A loop phenylalanine, flanked by tyrosines on the neighboring strands, marked the site studied here on a fibronectin type-III domain-containing protein from Caldanaerobacter subterraneus subsp. tengcongensis. The binder was a nanobody. All structures and effects on binding were computed, so they are plausible estimates rather than measurements.

Target sequence: MTVPDEPVGFWVESIPGNDHTLLLTWSETKGAKYYEIYLVSDSTYKFIASTDKLEYYVTNLSPNTKYTFALIAVNELGPSNFVTASSTTDRGGHHHHHH

Starting nanobody: QVQLVESGGGLVQAGGSLRLSCAVSGRTSNVIFMGWFRQAPGKEREFVATISARSGRALYADSVKGRFTISRDTAKNMVFLQMNSLKIEDTALYYCAVVVPDIRGFRINIKVNYYWGQGTQVTVSS

Here is the predicted structure of the unmutated complex.
């Protein structure tokens, strides 16, 4: 048994009409028991969540802001290398009152 | 860039208990995983227990489930292994390990590095 492979297909998408949330998706990773998600900033890694799923919504973000995330797959022997992906939240200040 | 010091090994009768400790010093802010591995004479090193330094999620080898408990003190950068109901087959050199991402530059793929202690001997007698 070895540590998991690096995740593949790691993608971050903006959500039209939702300026505070980004959707993270990835492919099932050989050897993984679960995944950990980190927010990357200036060579620091802030833990966001662990999950057994292949997707995660990161909420409470600022509008029109680029975010970079890192993902690892984890098993009994430890984590894979990190992979990263980035996206920009939708622009804030949209007028949904004007009708 | 990190140093690991294990302690708590020794000689114990079967059915007894030991508590292993590992102190991690140096550049510890980026440690993401900690664990215990063991190697008996003539065998390959094997996984015993690991814990995420961030989430606290622990995983155990089937051979130790229900008998061993991994825990951590994140403030003191320590990881512990409580070993209960010890068996003769638990006799081994027990290694502490930590995993740290390579922070030298921002890249698409970030390699992780394992750091190992010197090991502490656990010997279980009948």

Residues were numbered sequentially along each chain, not by an antibody scheme, and belong to the binder unless marked as the target's. Each design was made from, and compared with, the best sequence so far, called the parent sequence.

## Design 1

I108E+N109W changed CDR3, where I108 hydrogen-bonded through its backbone to target T84 and N109 hydrogen-bonded to target E6. Predicted binding was judged about equivalent, and the parent sequence was kept. W109 retained the bond and added contact with target N81 and V83, while E108 only grazed target T84. The gain and loss may have offset each other.

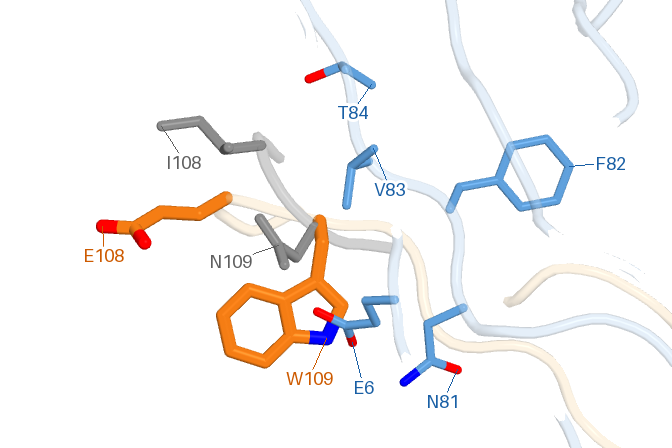
N109W and I108E near target E6, N81, V83 and T84, with old side chains in gray, new ones in orange and target residues in blue. The close-ups each come from a single predicted structure, whose polar contacts are dashed; the text follows the consensus of the predictions, so the two can differ.

## Design 2

F33G+V99L replaced F33 of CDR1, which lay against target V74, G78 and P79, and V99 of CDR3, which also touched target P79. Relative to the parent sequence, predicted binding was far worse. The binder could not be placed reliably. Removing the ring probably emptied a nonpolar patch, although the larger leucine may have contributed.

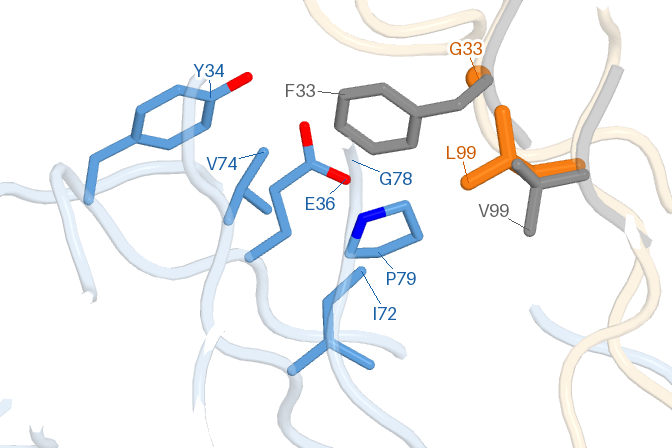
F33G and V99L near target V74, G78 and P79.

## Design 3

I110A+Y114F changed I110, which touched target F82 and shared a backbone hydrogen bond with it, and Y114, which hydrogen-bonded to the backbone of target L77. The model expected binding to rise, and this became the parent sequence. A110 kept both interactions, while F114 gave up its bond and met target V3. The bulk of isoleucine appeared unnecessary, but neither change could be credited alone.

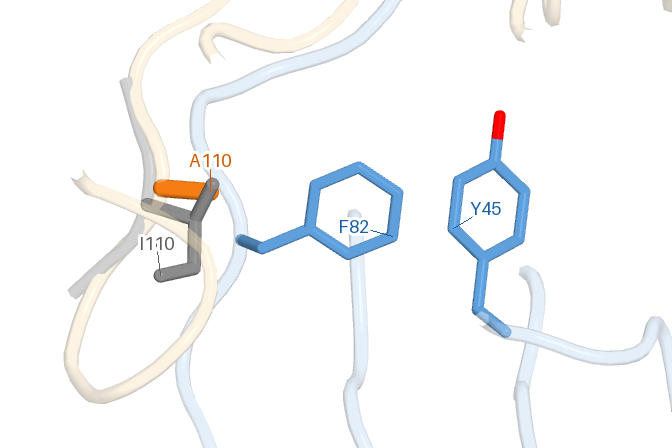
I110A beside target Y45 and F82.

## Design 4

R57V removed a CDR2 arginine that rested on target Y34 and formed a salt bridge with target D52. The change was predicted to weaken binding and was dropped. Valine still touched target Y34 but had no charge to pair with the aspartate, a likely cost. I32 also lost contact with target P79.

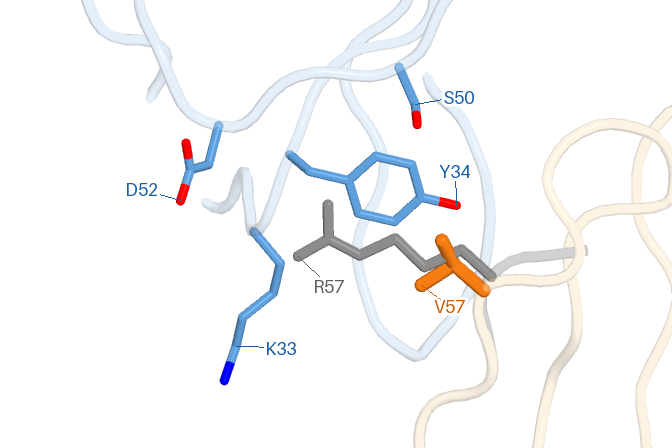
R57V near target Y34 and D52.

## Design 5

F33E put an acid in place of the ring covering target V74, G78 and P79. Modelled binding was judged far worse than for the parent sequence. No dependable arrangement of the complex emerged. This lone change suggested that a carboxylate, which is costly to strip of water, was a poor match for the nonpolar patch.

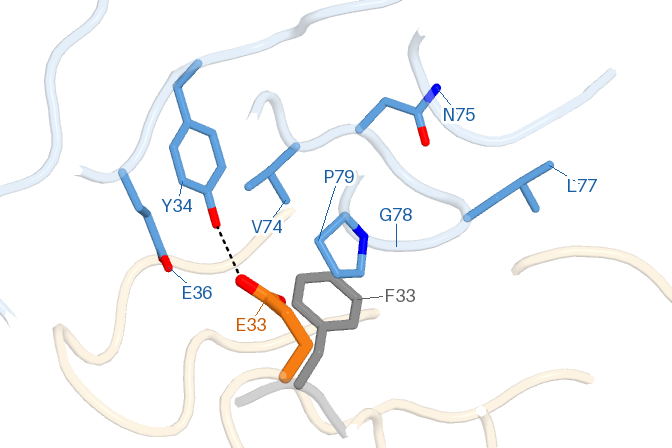
F33E near target V74, G78 and P79.

## Design 6

I32V+T50K+F106R spanned all three CDRs. I32 touched target P79 and F82, T50 hydrogen-bonded to the backbone of target E76, and F106 lay against target Y45 and F82. The variant was predicted to bind far worse than the parent sequence. Its position on the target was uncertain, so no single cause could be assigned, though the long, charged side chains may have fitted poorly.

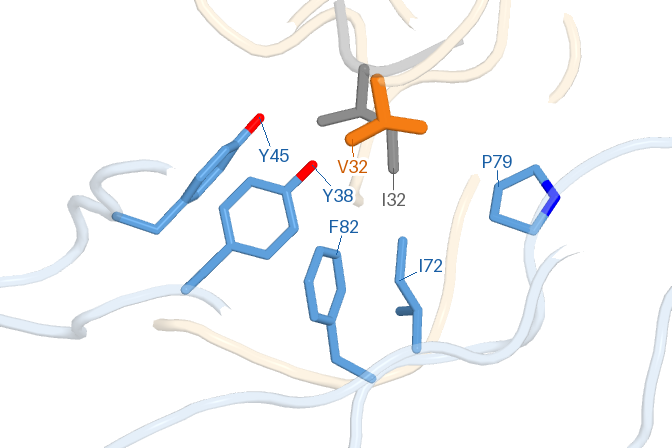
I32V near target Y38, P79 and F82, with the variant laid onto the earlier design's pose.

## Design 7

A110G removed the methyl group from a residue that both touched target F82 and bonded to its backbone. The model expected binding to fall, and alanine was kept. Glycine preserved the backbone bond but lost the nonpolar contact. That loss, or added flexibility, probably mattered in this parent sequence.

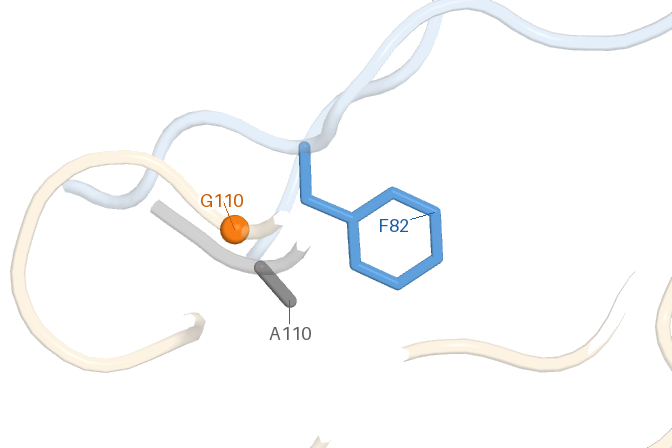
A110G beside target F82.

## Design 8

R57F+V99I replaced the arginine that met target Y34 and D52 and the valine on target P79. Together the changes were predicted to make binding far weaker. The model found no convincing placement. Loss of the salt bridge and crowding at position 99 were both plausible but could not be separated.

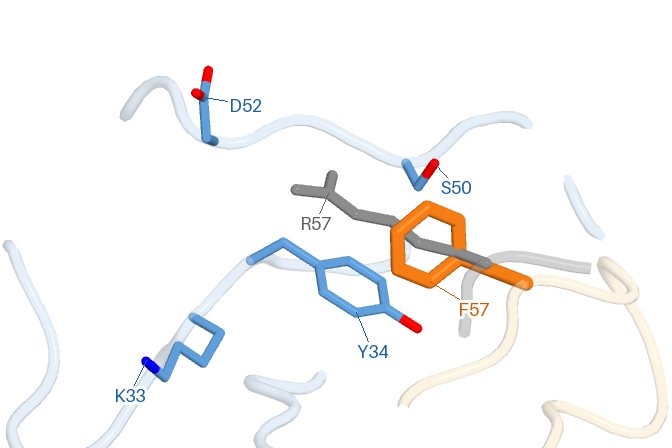
R57F near target Y34 and D52.

## Design 9

P101L+F106I+A110F changed three CDR3 residues that touched target F82, with F106 also reaching target Y45. Against the parent sequence, predicted binding was judged worse. L101 added contact with target Y45 and F110 with target V40, but I106 made no lasting contact. F33 shifted from target G78 toward target E36, and K111 left target N81. The redistributed bulk may have disturbed the fit.

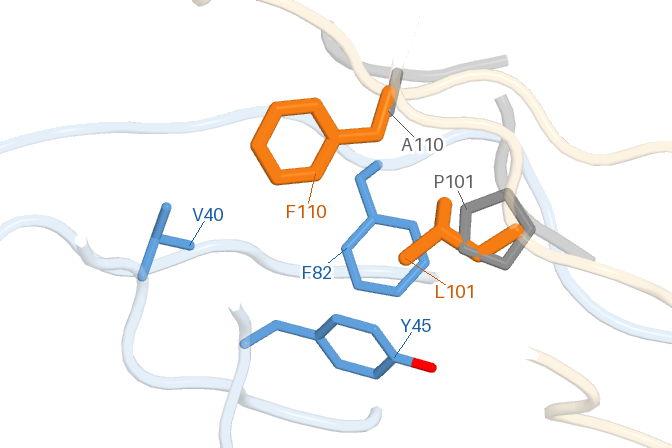
A110F and P101L near target V40, Y45 and F82.

## Design 10

I32L+F106Q+N109P changed I32 on target P79 and F82, F106 on target Y45 and F82, and N109, which by then touched target V83. Relative to the parent sequence, the model suggested worse binding. L32 exchanged target P79 for target Y38, P109 stayed on target V83, and Q106 disengaged. F33 shifted as in design 9, so losing the ring at position 106 was a possible shared cause.

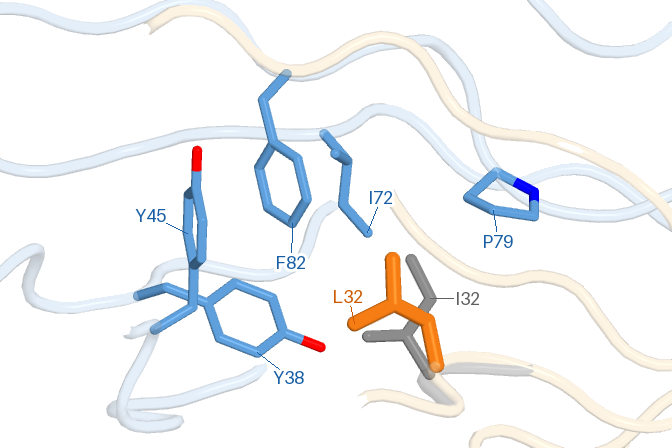
I32L near target Y38, P79 and F82.

## Design 11

R54P+A110G+F114Y changed R54 on target Y38 and F47, A110 on target F82, and F114 on target V3. The model expected binding to rise, and all three changes entered the parent sequence. P54 retained only target F47, G110 kept only its backbone bond, and Y114 again bonded to the backbone of target L77. F33 gained contact with target L77, while S55 lost its bond to target E36 and K111 loosened from target N81. Because A110G alone had been unfavorable, a proline-stiffened CDR2 or the restored tyrosine may have compensated.

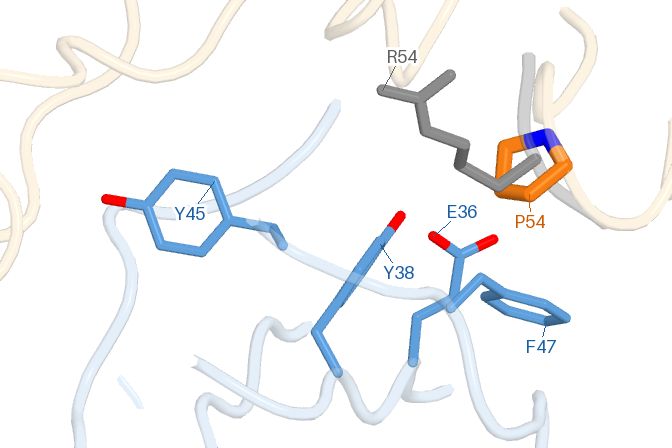
R54P near target Y38 and F47.

## Design 12

F33D+R107K replaced the ring now spanning target V74, L77, G78 and P79, along with an arginine that merely brushed target D42. The pair was predicted to make binding far weaker and was discarded. D33 reached only target P79, K107 had no stable partner, and T50 lost its nonpolar contact with target E76. Given design 5, the acid at position 33 was the likelier cause.

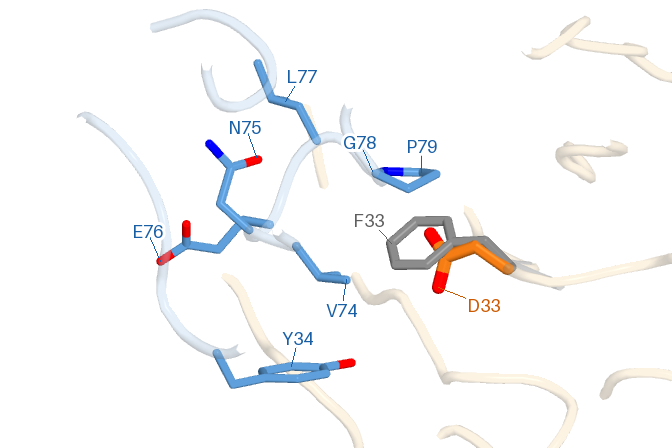
F33D near target V74, L77, G78 and P79.

## Design 13

P54N+G110S+K111G changed P54 on target F47, G110 bonded to target F82, and K111, which grazed target N81. Modelled binding was judged worse, and the parent sequence stood. N54 hydrogen-bonded to target Y38, S55 regained target E36, and S110 kept the backbone bond, but V112 lost its backbone bond to target N81. Looser loops may have outweighed the new polar contacts.

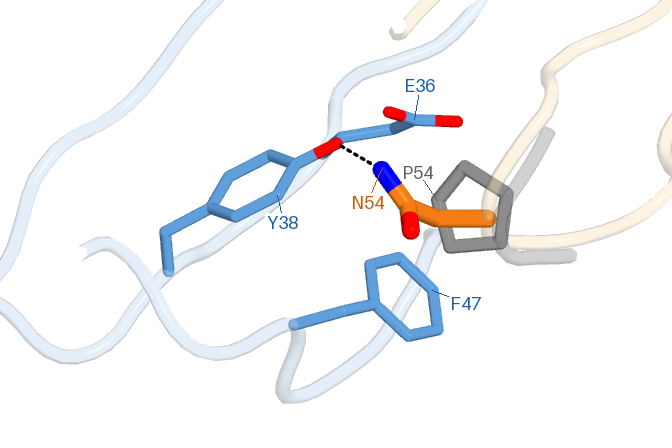
P54N near target E36, Y38 and F47.

## Design 14

S55K lengthened a small CDR2 residue resting on target F47. Relative to the parent sequence, it was predicted to bind far worse. Lysine still touched target F47 but formed no salt bridge with nearby target E36. K111 regained target N81, while T50 and F106 lost nonpolar contacts with target E76 and V40, respectively. A long, unpaired charge may have displaced the binder, though the contacts did not explain so large an effect.

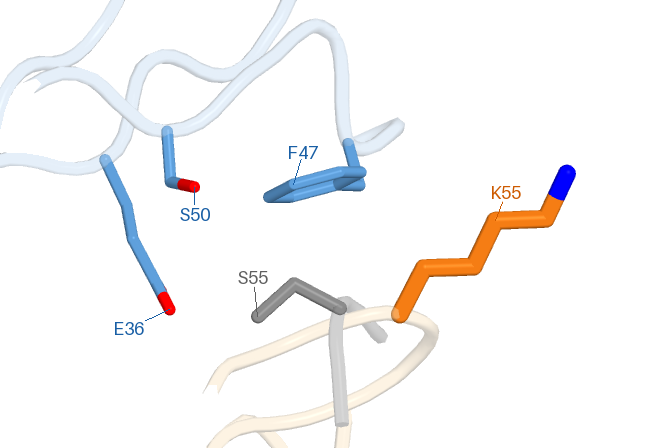
S55K near target E36, F47 and S50.

## Design 15

R57S+G110D replaced the arginine that met target Y34 and D52 and the glycine bonded to target F82. The model expected binding roughly to hold, and the parent sequence was retained. S57 lost the salt bridge and scarcely reached target Y34, and F106 left target V40. D110 kept the backbone bond and added a hydrogen bond to target Y45, which may have offset these losses.

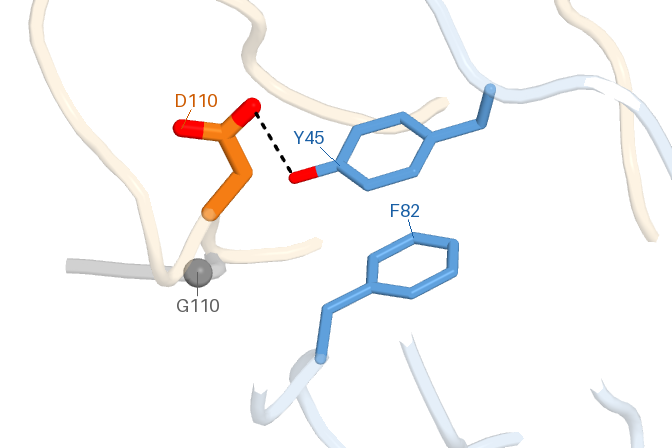
G110D beside target Y45 and F82.

## Design 16

S55D+R107T changed the serine on target F47 and the arginine at the fringe of target D42. These changes were predicted to weaken binding and were not kept. D55 hydrogen-bonded to target S50 but sat close to the like charge of target E36, while T107 only skimmed target T84. F37, T50 and L59 lost contacts along the target loop from N75 to L77, possibly because repulsion shifted the binder.

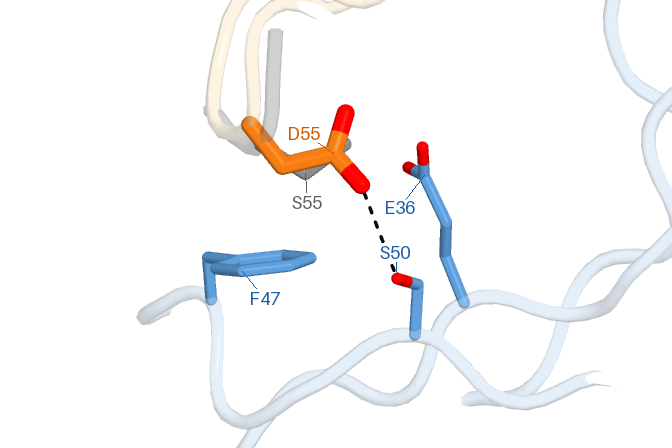
S55D near target E36, F47 and S50.

## Design 17

N109S shortened a residue that now had only slight contact with target F82. Predicted binding was judged better, and the variant became the parent sequence. Serine made no persistent contact, but I108 settled against target S43 and Y45, while I32 left target P79 and F106 left target V40. The benefit was probably indirect, through a rearranged CDR3.

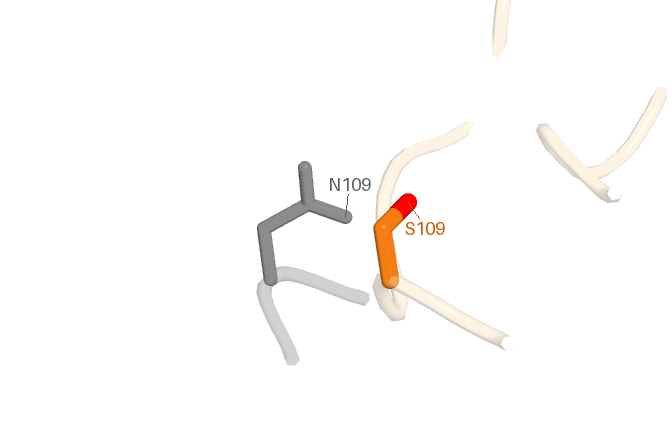
N109S, with no target residue close enough to be drawn.

## Design 18

I32L+R57A changed I32, now on target Y38 and F82, and the arginine that met target Y34 and D52. The variant was predicted to bind far worse than the parent sequence and was dropped. L32 kept both partners, whereas A57 lost the salt bridge and nearly all contact with target Y34. P54 gained target Y38, but F33 and F37 left target L77 and I108 left target S43. Uncompensated loss of the arginine was a likely contributor, though I32L was never tested alone.

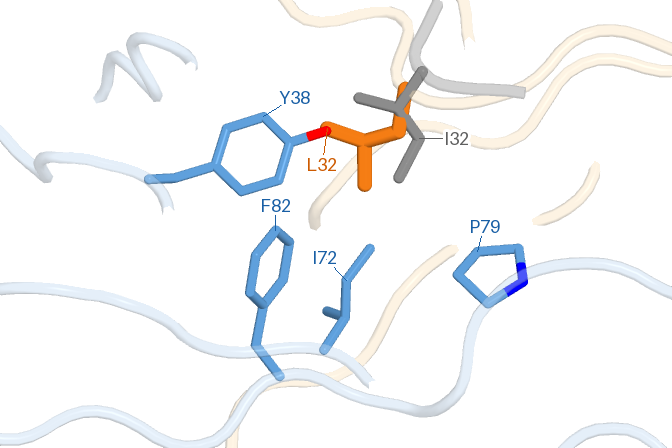
I32L near target Y38, P79 and F82.

## The resulting binder

Design 17 was the best overall, with a confidently modelled interface and far better predicted binding than the start. Its net changes were R54P+N109S+I110G, since position 114 had returned to tyrosine.

Final sequence: QVQLVESGGGLVQAGGSLRLSCAVSGRTSNVIFMGWFRQAPGKEREFVATISAPSGRALYADSVKGRFTISRDTAKNMVFLQMNSLKIEDTALYYCAVVVPDIRGFRISGKVNYYWGQGTQVTVSS

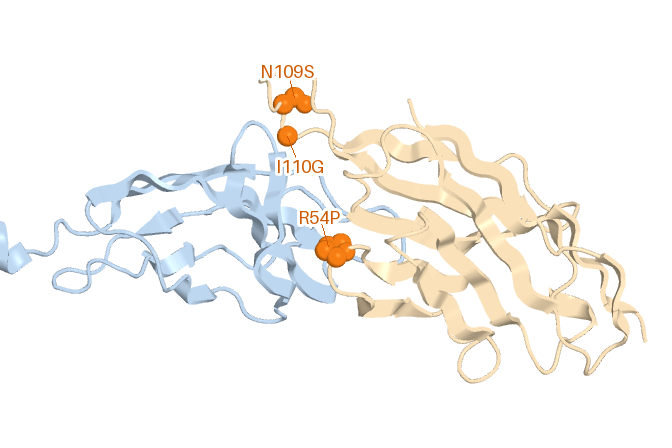
The whole final complex, with the target in pale blue, the binder in pale orange and side chains that differ from the start as orange spheres.

The predictions favored nonpolar cover for the target loop from V74 to F82. Binder F33 was central, with F37 and F47 on target L77, V99 on target P79, and I32, P101 and V112 around target F82. Every design with an acid or glycine at position 33 fared far worse.

In CDR2, the predictions favored small, uncharged residues against target F47, namely P54 and S55, and disfavored either charge at position 55. T50 and S52 supplied hydrogen bonds to target E76 and E36. Arginine was preferred at position 57, opposite target Y34 and D52, and its loss was tolerated only alongside G110D.

In CDR3, the predictions favored serine over asparagine at position 109, nonpolar residues such as I103 and I108 on target Y45, and backbone bonds from positions 110 and 112 to target F82 and N81. Position 110 needed little bulk, although the best side chain depended on context. Designs that replaced F106, always with other changes, all fared worse. Added contacts generally brought no predicted gain when existing ones were disturbed.